The target is a dirigent protein from the grasses (Poaceae).

Target sequence: MASSSTSSPLPALLLLVLLAASSAAGEDVAAAGGRDKLTRIRVYMHERFAGANATALAVVPSPLGANEAFGRVAVLDDELRDGPDRASSALIGRFQGVVAGTSLPGTAPPASFQSAISLVFTAGEHAGSTLSMVGPVLGFAGAIERPLVGGTGAFRMARGYCVMTAAAAASTAVSVVFETDLFVLLHKP

Starting minibinder sequence: NEEVFAMVGAIADSDDEDDTPDEKKQKKAFKKALDAYKSGKMSLKDAAQIFIDAQDAVKKELANSSIMIMLYFYLKQMYKEAKAAEKAA

This is the structural model for those sequences.
């Protein structure tokens, strides 16, 4: 189990292996049940955290000080786009919700957060529908995985998971971009 | 440490017209320290301290981003580990 992927700056190889495994699992589920379909949706989350156009705002500062996680609460209204370059990509939705710092200093993992997020699609194939994501942000090294616990519209009764990977080449000193894979299991009659 | 250096490098190489003077200073400090470390002219401990000091200069904006808060904590962990490694040597 000690693979080089855990010590490598190549999270793309791990993602490819996960996508291949998800494909195989999705085929197995579809063959067994016929009602369950694993759908992969790729989007890009764009968050600006400084300046007049900020999409993230700390509304409750940490009682432990600036740049401290524990007790900090922020709200997000980040963009969901169809590509990593903001200028050449289309806006397809919003990544809206709250993120609260939930790690005390000296605990492991350090600087962890809990989140409650709605992915609100406003354009494209899934316009008018939402996905609900609840779960931890435990670090940015490698992928951030959080469960999808439901949704509205086309995603009613949906389950699944979201894998977010920093697109460092598209990020700046005042913004971050995340490649975002939504693996959605739909229970349709 | 490689994922931390990737984010530091991306910040250092970014070009954003909305940057404040403090953010431009941060980028310059990141770039100089990262280059010095990679060329063997600066220890990991000293580079980590420079990264930490540069982010402290923009700490109001960092509070808005959970990811930037995480980066700050990972830089502090990098410094602590580098310092311990030098003491053990």
């Amino acid at each position: 189990m000690a693979s080089s992927s855990t010590s490598s700056p190549l999270p793309a190889l791990l993602l490819l292996v996960l996508l291949a495994a998800s494909s195989a699992a999705g085929e197995d589920v579809a063959a067994a049940g016929g009602r369950d379909k694993l759908t992969r949706i790729r989007v890009y989350m764009h968050e600006r955290f400084a300046g007049a156009n900020a999409t993230a705002l700390a509304v409750v500062p940490s009682p432990l000080g600036a740049n401290e996680a524990f007790g900090r609460v922020a709200v997000l209204d980040d963009e969901l786009r169809d590509g990593p370059d903001r200028a050449s990509s289309a806006l397809i939705g919003r990544f809206q919700g709250v993120v609260a710092g939930t790690s005390l200093p000296g605990t492991a993992p350090p600087a962890s957060f809990q989140s409650a997020i709605s992915l609100v699609f406003t354009a494209g194939e899934h316009a008018g529908s939402t996905l609900s994501m609840v779960g931890p942000v435990l670090g940015f090294a490698g992928a951030i995985e959080r469960p999808l616990v439901g949704g509205t519209g086309a995603f009613r009764m949906a389950r699944g998971y979201c894998v977010m990977t920093a697109a460092a080449a598209a990020s700046t000193a005042v913004s971050v971009v995340f490649e975002t894979d939504l693996f959605v299991l739909l229970h349709k009659p | 440490n490689e994922e931390v250096f990737a984010m530091v490098g991306a910040i250092a190489d970014s070009d954003d017209e909305d940057d404040t003077p403090d953010e431009k200073k941060q980028k310059k400090a990141f770039k100089k320290a990262l280059d010095a470390y990679k060329s063997g002219k600066m220890s990991l401990k000293d580079a980590a301290q420079i990264f930490i000091d540069a982010q402290d200069a923009v700490k109001k904006e960092l509070a808005n981003s959970s990811i930037m808060i995480m980066l700050y904590f990972y830089l502090k962990q990098m410094y602590k580990e580098a310092k311990a490694a030098e003491k053990a040597a």

All structures and binding effects described here are predicted by computation, and none has been measured at the bench.

## Variant 1: E61→L

E61→L in the binder's third helix is predicted to be deleterious. The glutamate lies against target A50. Leucine removes its charge, but the variant cannot be placed reliably on the target, so the cause is unclear. The starting sequence remains the working design.

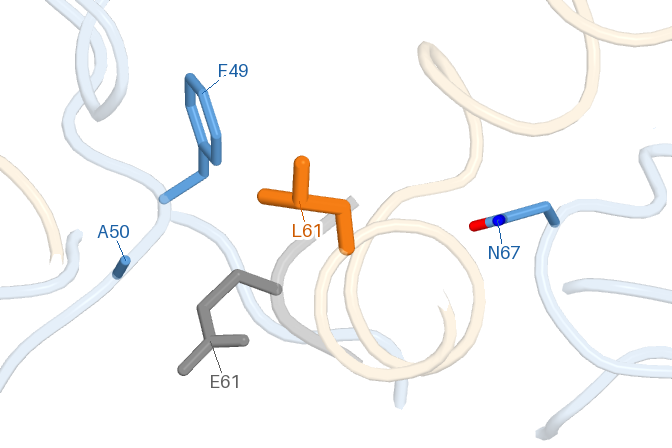
E61→L is overlaid on the earlier design's pose, with the old side chain gray, the new one orange and target F49, A50 and N67 blue. Throughout, dashed lines are the polar contacts of just the one model drawn; the description keeps to bonds found in a majority of the models.

## Variant 2: L62→F/A63→I

With L62→F/A63→I, the design is predicted to bind worse. Binder L62 touches target N67, and the backbone of A63, in the following loop, hydrogen-bonds to target R72. Larger side chains may crowd this turn, although their placement is uncertain.

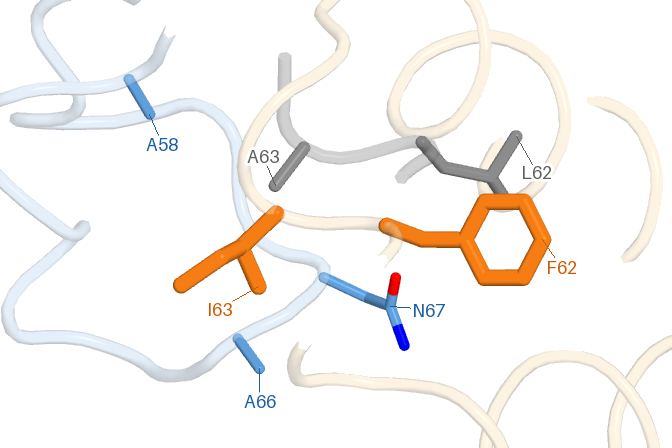
L62→F/A63→I is shown with target A58, A66 and N67.

## Variant 3: Y72→G/F73→E

Y72→G/F73→E in helix 4 is expected to reduce affinity sharply. Binder Y72 rests on target N67, and F73 on target E68 and A111. No dependable pose emerges, but losing both rings, loosening the helix with glycine and bringing like charges together could all contribute.

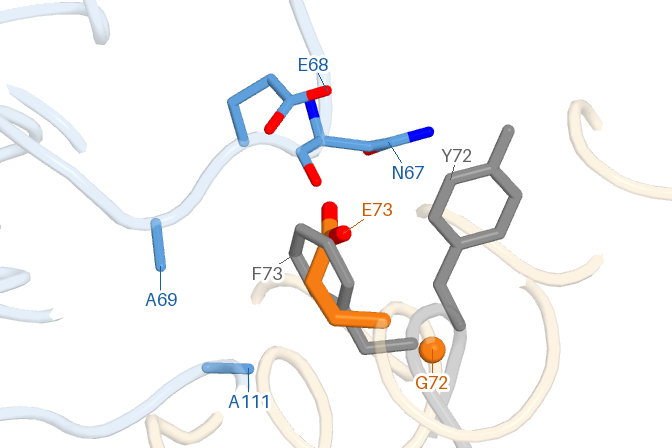
Y72→G/F73→E is overlaid on the earlier pose beside target N67, E68, A69 and A111.

## Variant 4: K27→E/S65→D

The predicted effect of K27→E/S65→D is strongly negative. K27 in binder helix 2 touches target A173, while the binder's loop residue S65 hydrogen-bonds to target E47 and meets F49. Aspartate might repel that glutamate, but the new arrangement is uncertain and neither substitution is tested alone.

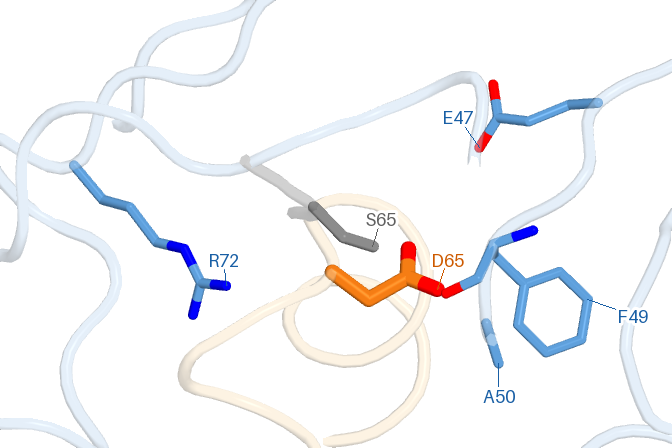
S65→D appears among target E47, F49, A50 and R72.

## Variant 5: E61→M/F73→S

E61→M/F73→S is predicted to be highly deleterious. The original side chains contact target A50 and target E68 and A111, respectively. Serine is probably too small to cover the same surface as the ring, though there is no trustworthy pose and the methionine may share responsibility.

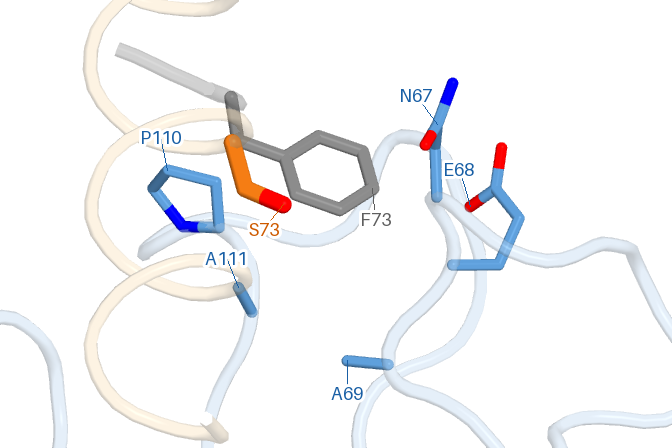
F73→S is shown near target E68, P110 and A111.

## Variant 6: F73→D

On its own, F73→D is expected to reduce affinity greatly. The ring against target E68 and A111 gives way to a short acidic group whose contacts cannot be assigned. Lost packing or repulsion from target E68 may matter in this sequence, without necessarily applying to others.

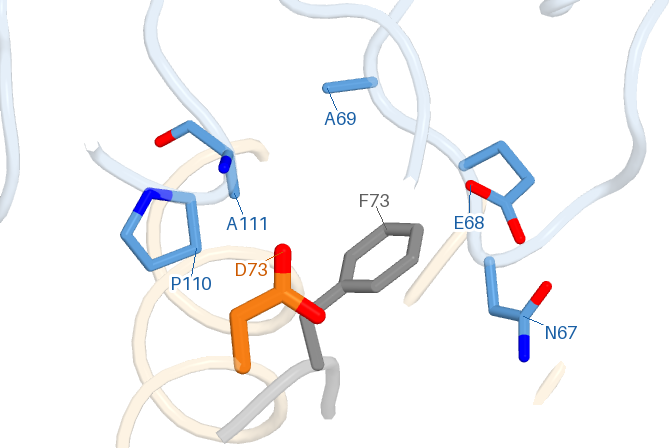
F73→D is drawn with target N67, E68, A69, P110 and A111.

## Variant 7: S14→T/A63→S

For the two loop substitutions S14→T/A63→S, the predicted effect is negative. Binder S14 touches target T172 and hydrogen-bonds to the backbone of target A173, while A63 uses its own backbone to bond to target R72. Both changes are chemically modest, and without a reliable pose the loss goes unexplained.

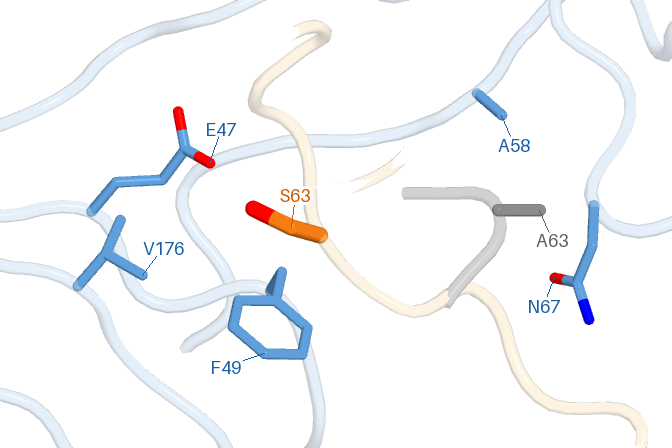
A63→S is superimposed on the earlier pose near target F49, A58 and N67.

## Variant 8: K27→Q/Y74→E

The K27→Q/Y74→E variant is predicted to bind much worse. Binder K27 contacts target A173, and Y74 in helix 4 lies over target G139 and F140. Glutamate seems a poor match for that nonpolar patch, but its position is unresolved and its effect cannot be separated from that of K27→Q.

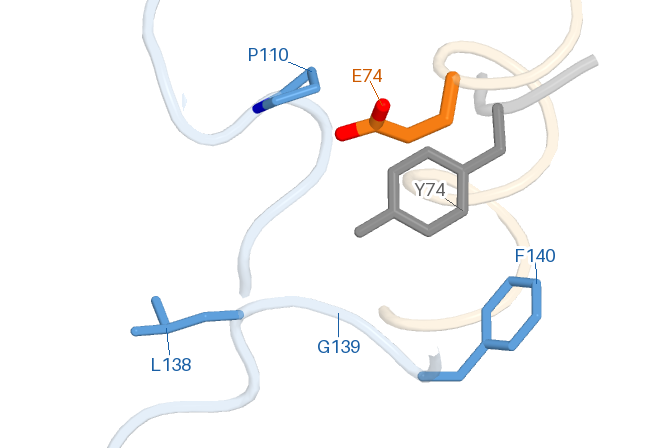
Y74→E is overlaid on the earlier pose beside target P110, L138, G139 and F140.

## Variant 9: K27→Q

K27→Q alone is predicted to be strongly deleterious, so the previous result need not come from Y74→E. The lysine's contact with target A173 does not explain so large an effect, and the glutamine variant has no credible pose to compare.

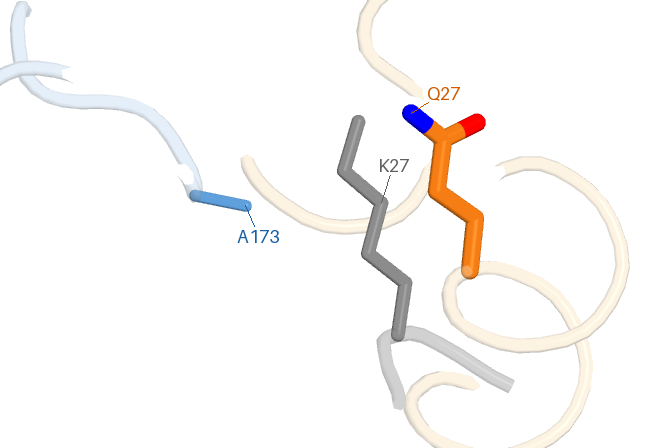
K27→Q is laid onto the earlier pose next to target A173.

## Variant 10: I11→L/E23→V

I11→L/E23→V is expected to enhance affinity substantially. In helix 1, I11 sits against target A173, whereas leucine only grazes target T172 and A173. In helix 2, E23 hardly reaches target A50 and V174, whereas valine settles against V174. Elsewhere, binder M7 gains contact with target F140, and D16 gains packing and a hydrogen bond with target T172. Binder L62 leaves target N67, and S65 loses its bond to target E47.

A nonpolar side chain plausibly suits target V174 better than a charged one, but neither substitution is isolated. Both enter the working design.

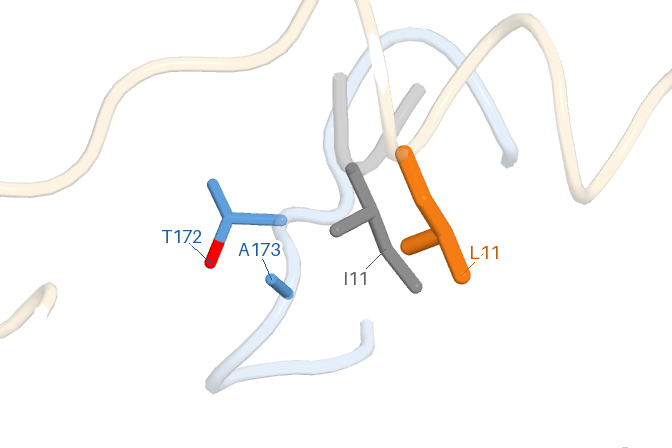
I11→L is shown beside target T172 and A173.

## Variant 11: F73→M

The predicted effect of F73→M is strongly negative. Methionine touches target E68, P110 and A111, just as phenylalanine does in the working design, but the binder shifts. Its M70 and Y74 gain contacts around target L138, while S14 loses its packing against target T172 and D16 its salt bridge to target R48. The cost may therefore arise in that distant binder loop.

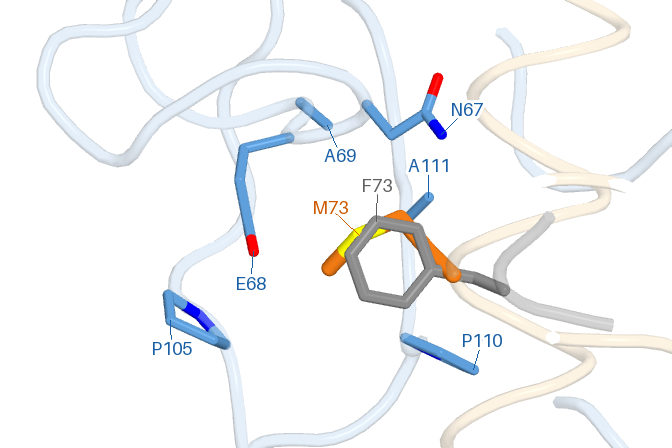
F73→M appears with target E68, P105, P110 and A111.

## Variant 12: V23→I

V23→I in helix 2 is predicted to be beneficial. Both side chains lie against target V174, and no other contact changes. The extra carbon may fill the space better, or isoleucine may suit the helix better than valine; the contacts do not settle this. The working design now carries L11 and I23.

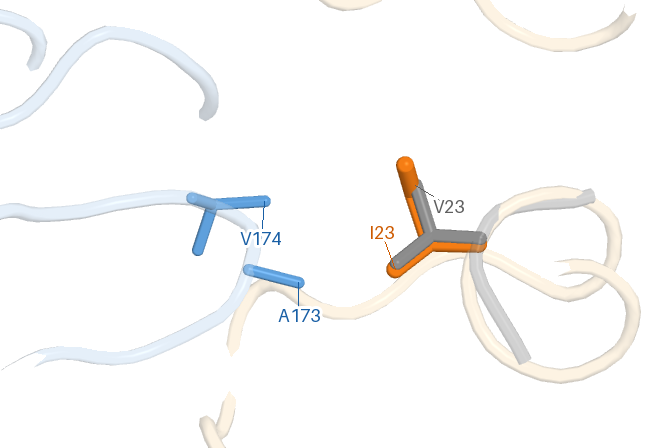
V23→I is drawn next to target A173 and V174.

## Variant 13: E3→Q/S14→H

With E3→Q/S14→H, the design is predicted to bind far worse. In helix 1, Q3 meets target A141 more fully than E3 does, and H14 retains the serine's contact with target T172. However, nearby binder D16 loses its salt bridge to target R48 and its contacts with target T172, suggesting that the bulky histidine disturbs the loop.

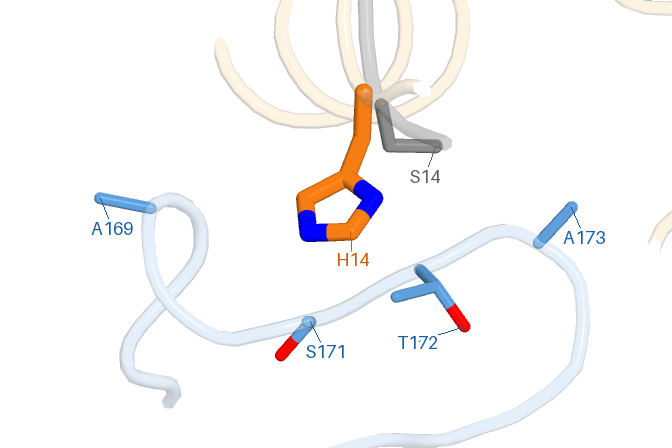
S14→H is shown with target A169, S171, T172 and A173.

## Variant 14: D16→M/F73→V

D16→M/F73→V is predicted to be severely deleterious. Binder D16 forms a salt bridge with target R48, hydrogen-bonds to target T172 and touches V174. Methionine offers neither polar interaction and merely brushes target S171 and T172. V73 keeps the ring's contacts with target P110 and A111 but not E68. Losing the loop's polar anchor is a likely cause, though the valine may contribute.

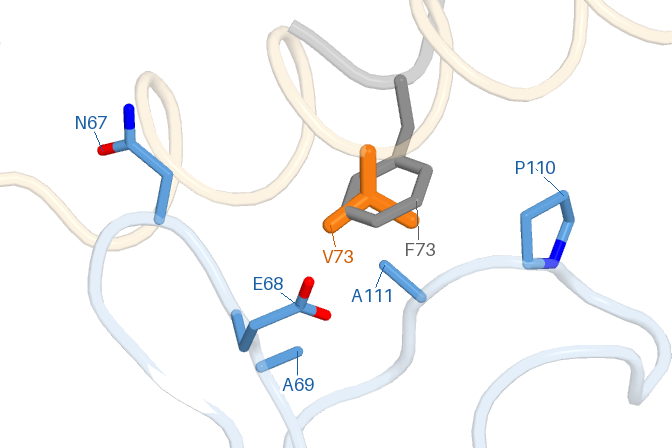
F73→V appears beside target E68, P110 and A111.

## Variant 15: E3→Q

By itself, E3→Q is predicted to be neutral. A glancing contact with target A141 becomes closer, binder Y74 gains target G139, and I69 loses target E68. This points to S14→H as the likely source of the loss in variant 13. The working design keeps E3.

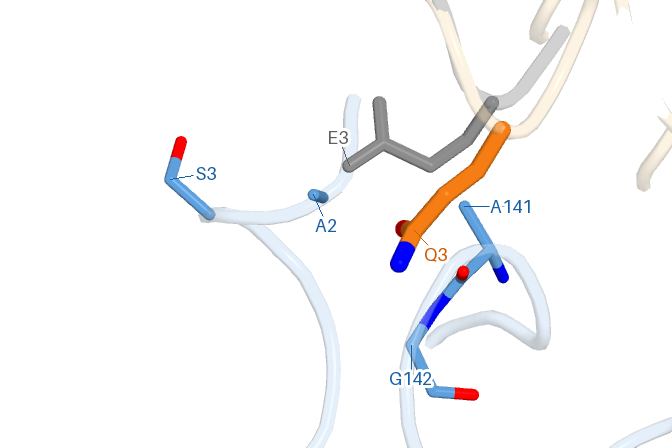
E3→Q is shown near target A141 and G142.

## Variant 16: N64→V/M68→W

N64→V/M68→W is expected to reduce affinity markedly. The binder's loop residue N64 nestles against target F49, A56 and L57 and hydrogen-bonds to the target backbone at A56 and A58. M68 in helix 4 also touches target F49. Valine has no side-chain hydrogen bonds to offer and tryptophan may be too large, but the variant's placement is too uncertain to distinguish these explanations.

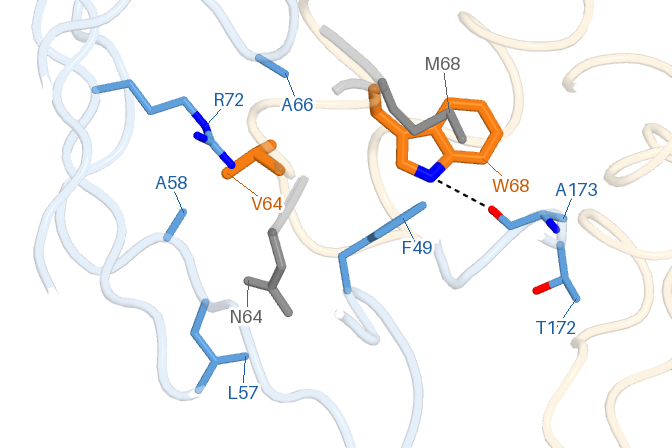
N64→V/M68→W is drawn among target F49, L57, A58 and R72.

## Variant 17: K27→Q/F73→D

For K27→Q/F73→D, the predicted effect is positive. Q27 preserves the lysine's contact with target A173. D73 gives up the ring's contact with target E68, stays against target P110 and hydrogen-bonds to the backbone of target A111. Binder M70 and Y74 also reach target P110, and Y74 gains target G139, while I69 loses target A69 and M70 loses target A111.

Each substitution alone is predicted to be strongly deleterious in the starting sequence. The reversal could reflect their pairing, or a fit altered by L11 and I23 that lets aspartate find a backbone partner. Both join the working design.

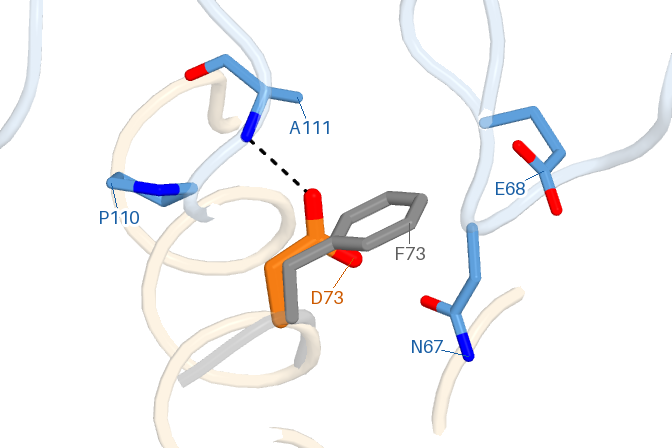
F73→D is shown with target N67, E68, P110 and A111.

## Variant 18: K59→Q/S66→I

The K59→Q/S66→I variant is predicted to bind much worse. In helix 3, K59 touches target A66 and N67, while glutamine reaches only N67. In helix 4, isoleucine keeps the serine's contact with target F113 and adds target V99 and V137, but forfeits the hydrogen bond to target R72. Binder E3, Q27 and I67 also lose contacts. The extra nonpolar packing may not repay the lost bond, although K59→Q could be involved too.

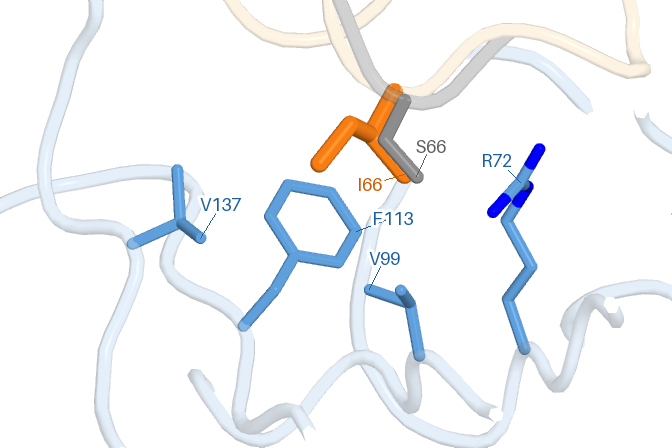
S66→I appears among target R72, V99, F113 and V137.

## The final design

The best design overall is variant 17, which carries I11→L/E23→I/K27→Q/F73→D and is predicted to bind far better than the start, with a confidently modelled interface.

Final sequence: NEEVFAMVGALADSDDEDDTPDIKKQQKAFKKALDAYKSGKMSLKDAAQIFIDAQDAVKKELANSSIMIMLYDYLKQMYKEAKAAEKAA

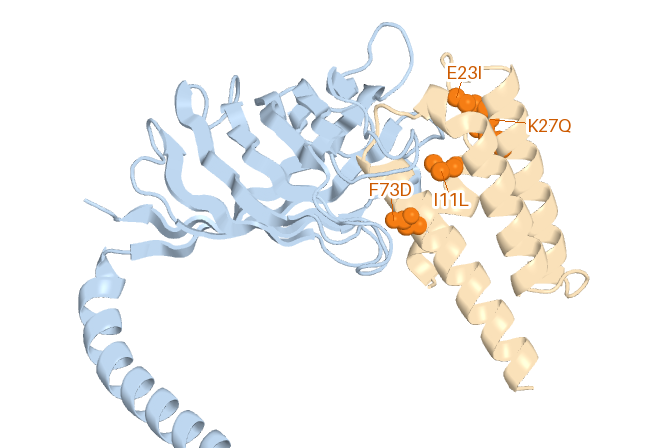
The whole final complex shows the target in pale blue and the binder in pale orange, with side chains that differ from the start as orange spheres.

## What the target wants from a binder

The predictions favor a nonpolar face on helix 4, where binder I67, M70, L71 and Y74 gather around target F140, I69 and M70 meet target F113, and M68 covers target F49. Beside it, they favor compact polar residues: N64 to bond with the target backbone, and S66 to bond with target R72. The substitutions tried at these positions all come in pairs, so individual preferences are inferred.

A second anchor appears to need a small serine at binder position 14 and aspartates at 16 and 18, which together engage target T172, A173 and R48. At binder position 23, near target V174, a nonpolar side chain is favored alongside L11, with isoleucine ahead of valine.

The predictions disfavor variants that add bulk at binder positions 14, 62 and 63, put an acid at 65, or replace the polar groups at 16, 64 or 66 with nonpolar ones. Binder positions 27 and 73 depend on context: glutamine and aspartate are favored together in a design carrying L11 and I23, but neither is favored alone in the starting sequence.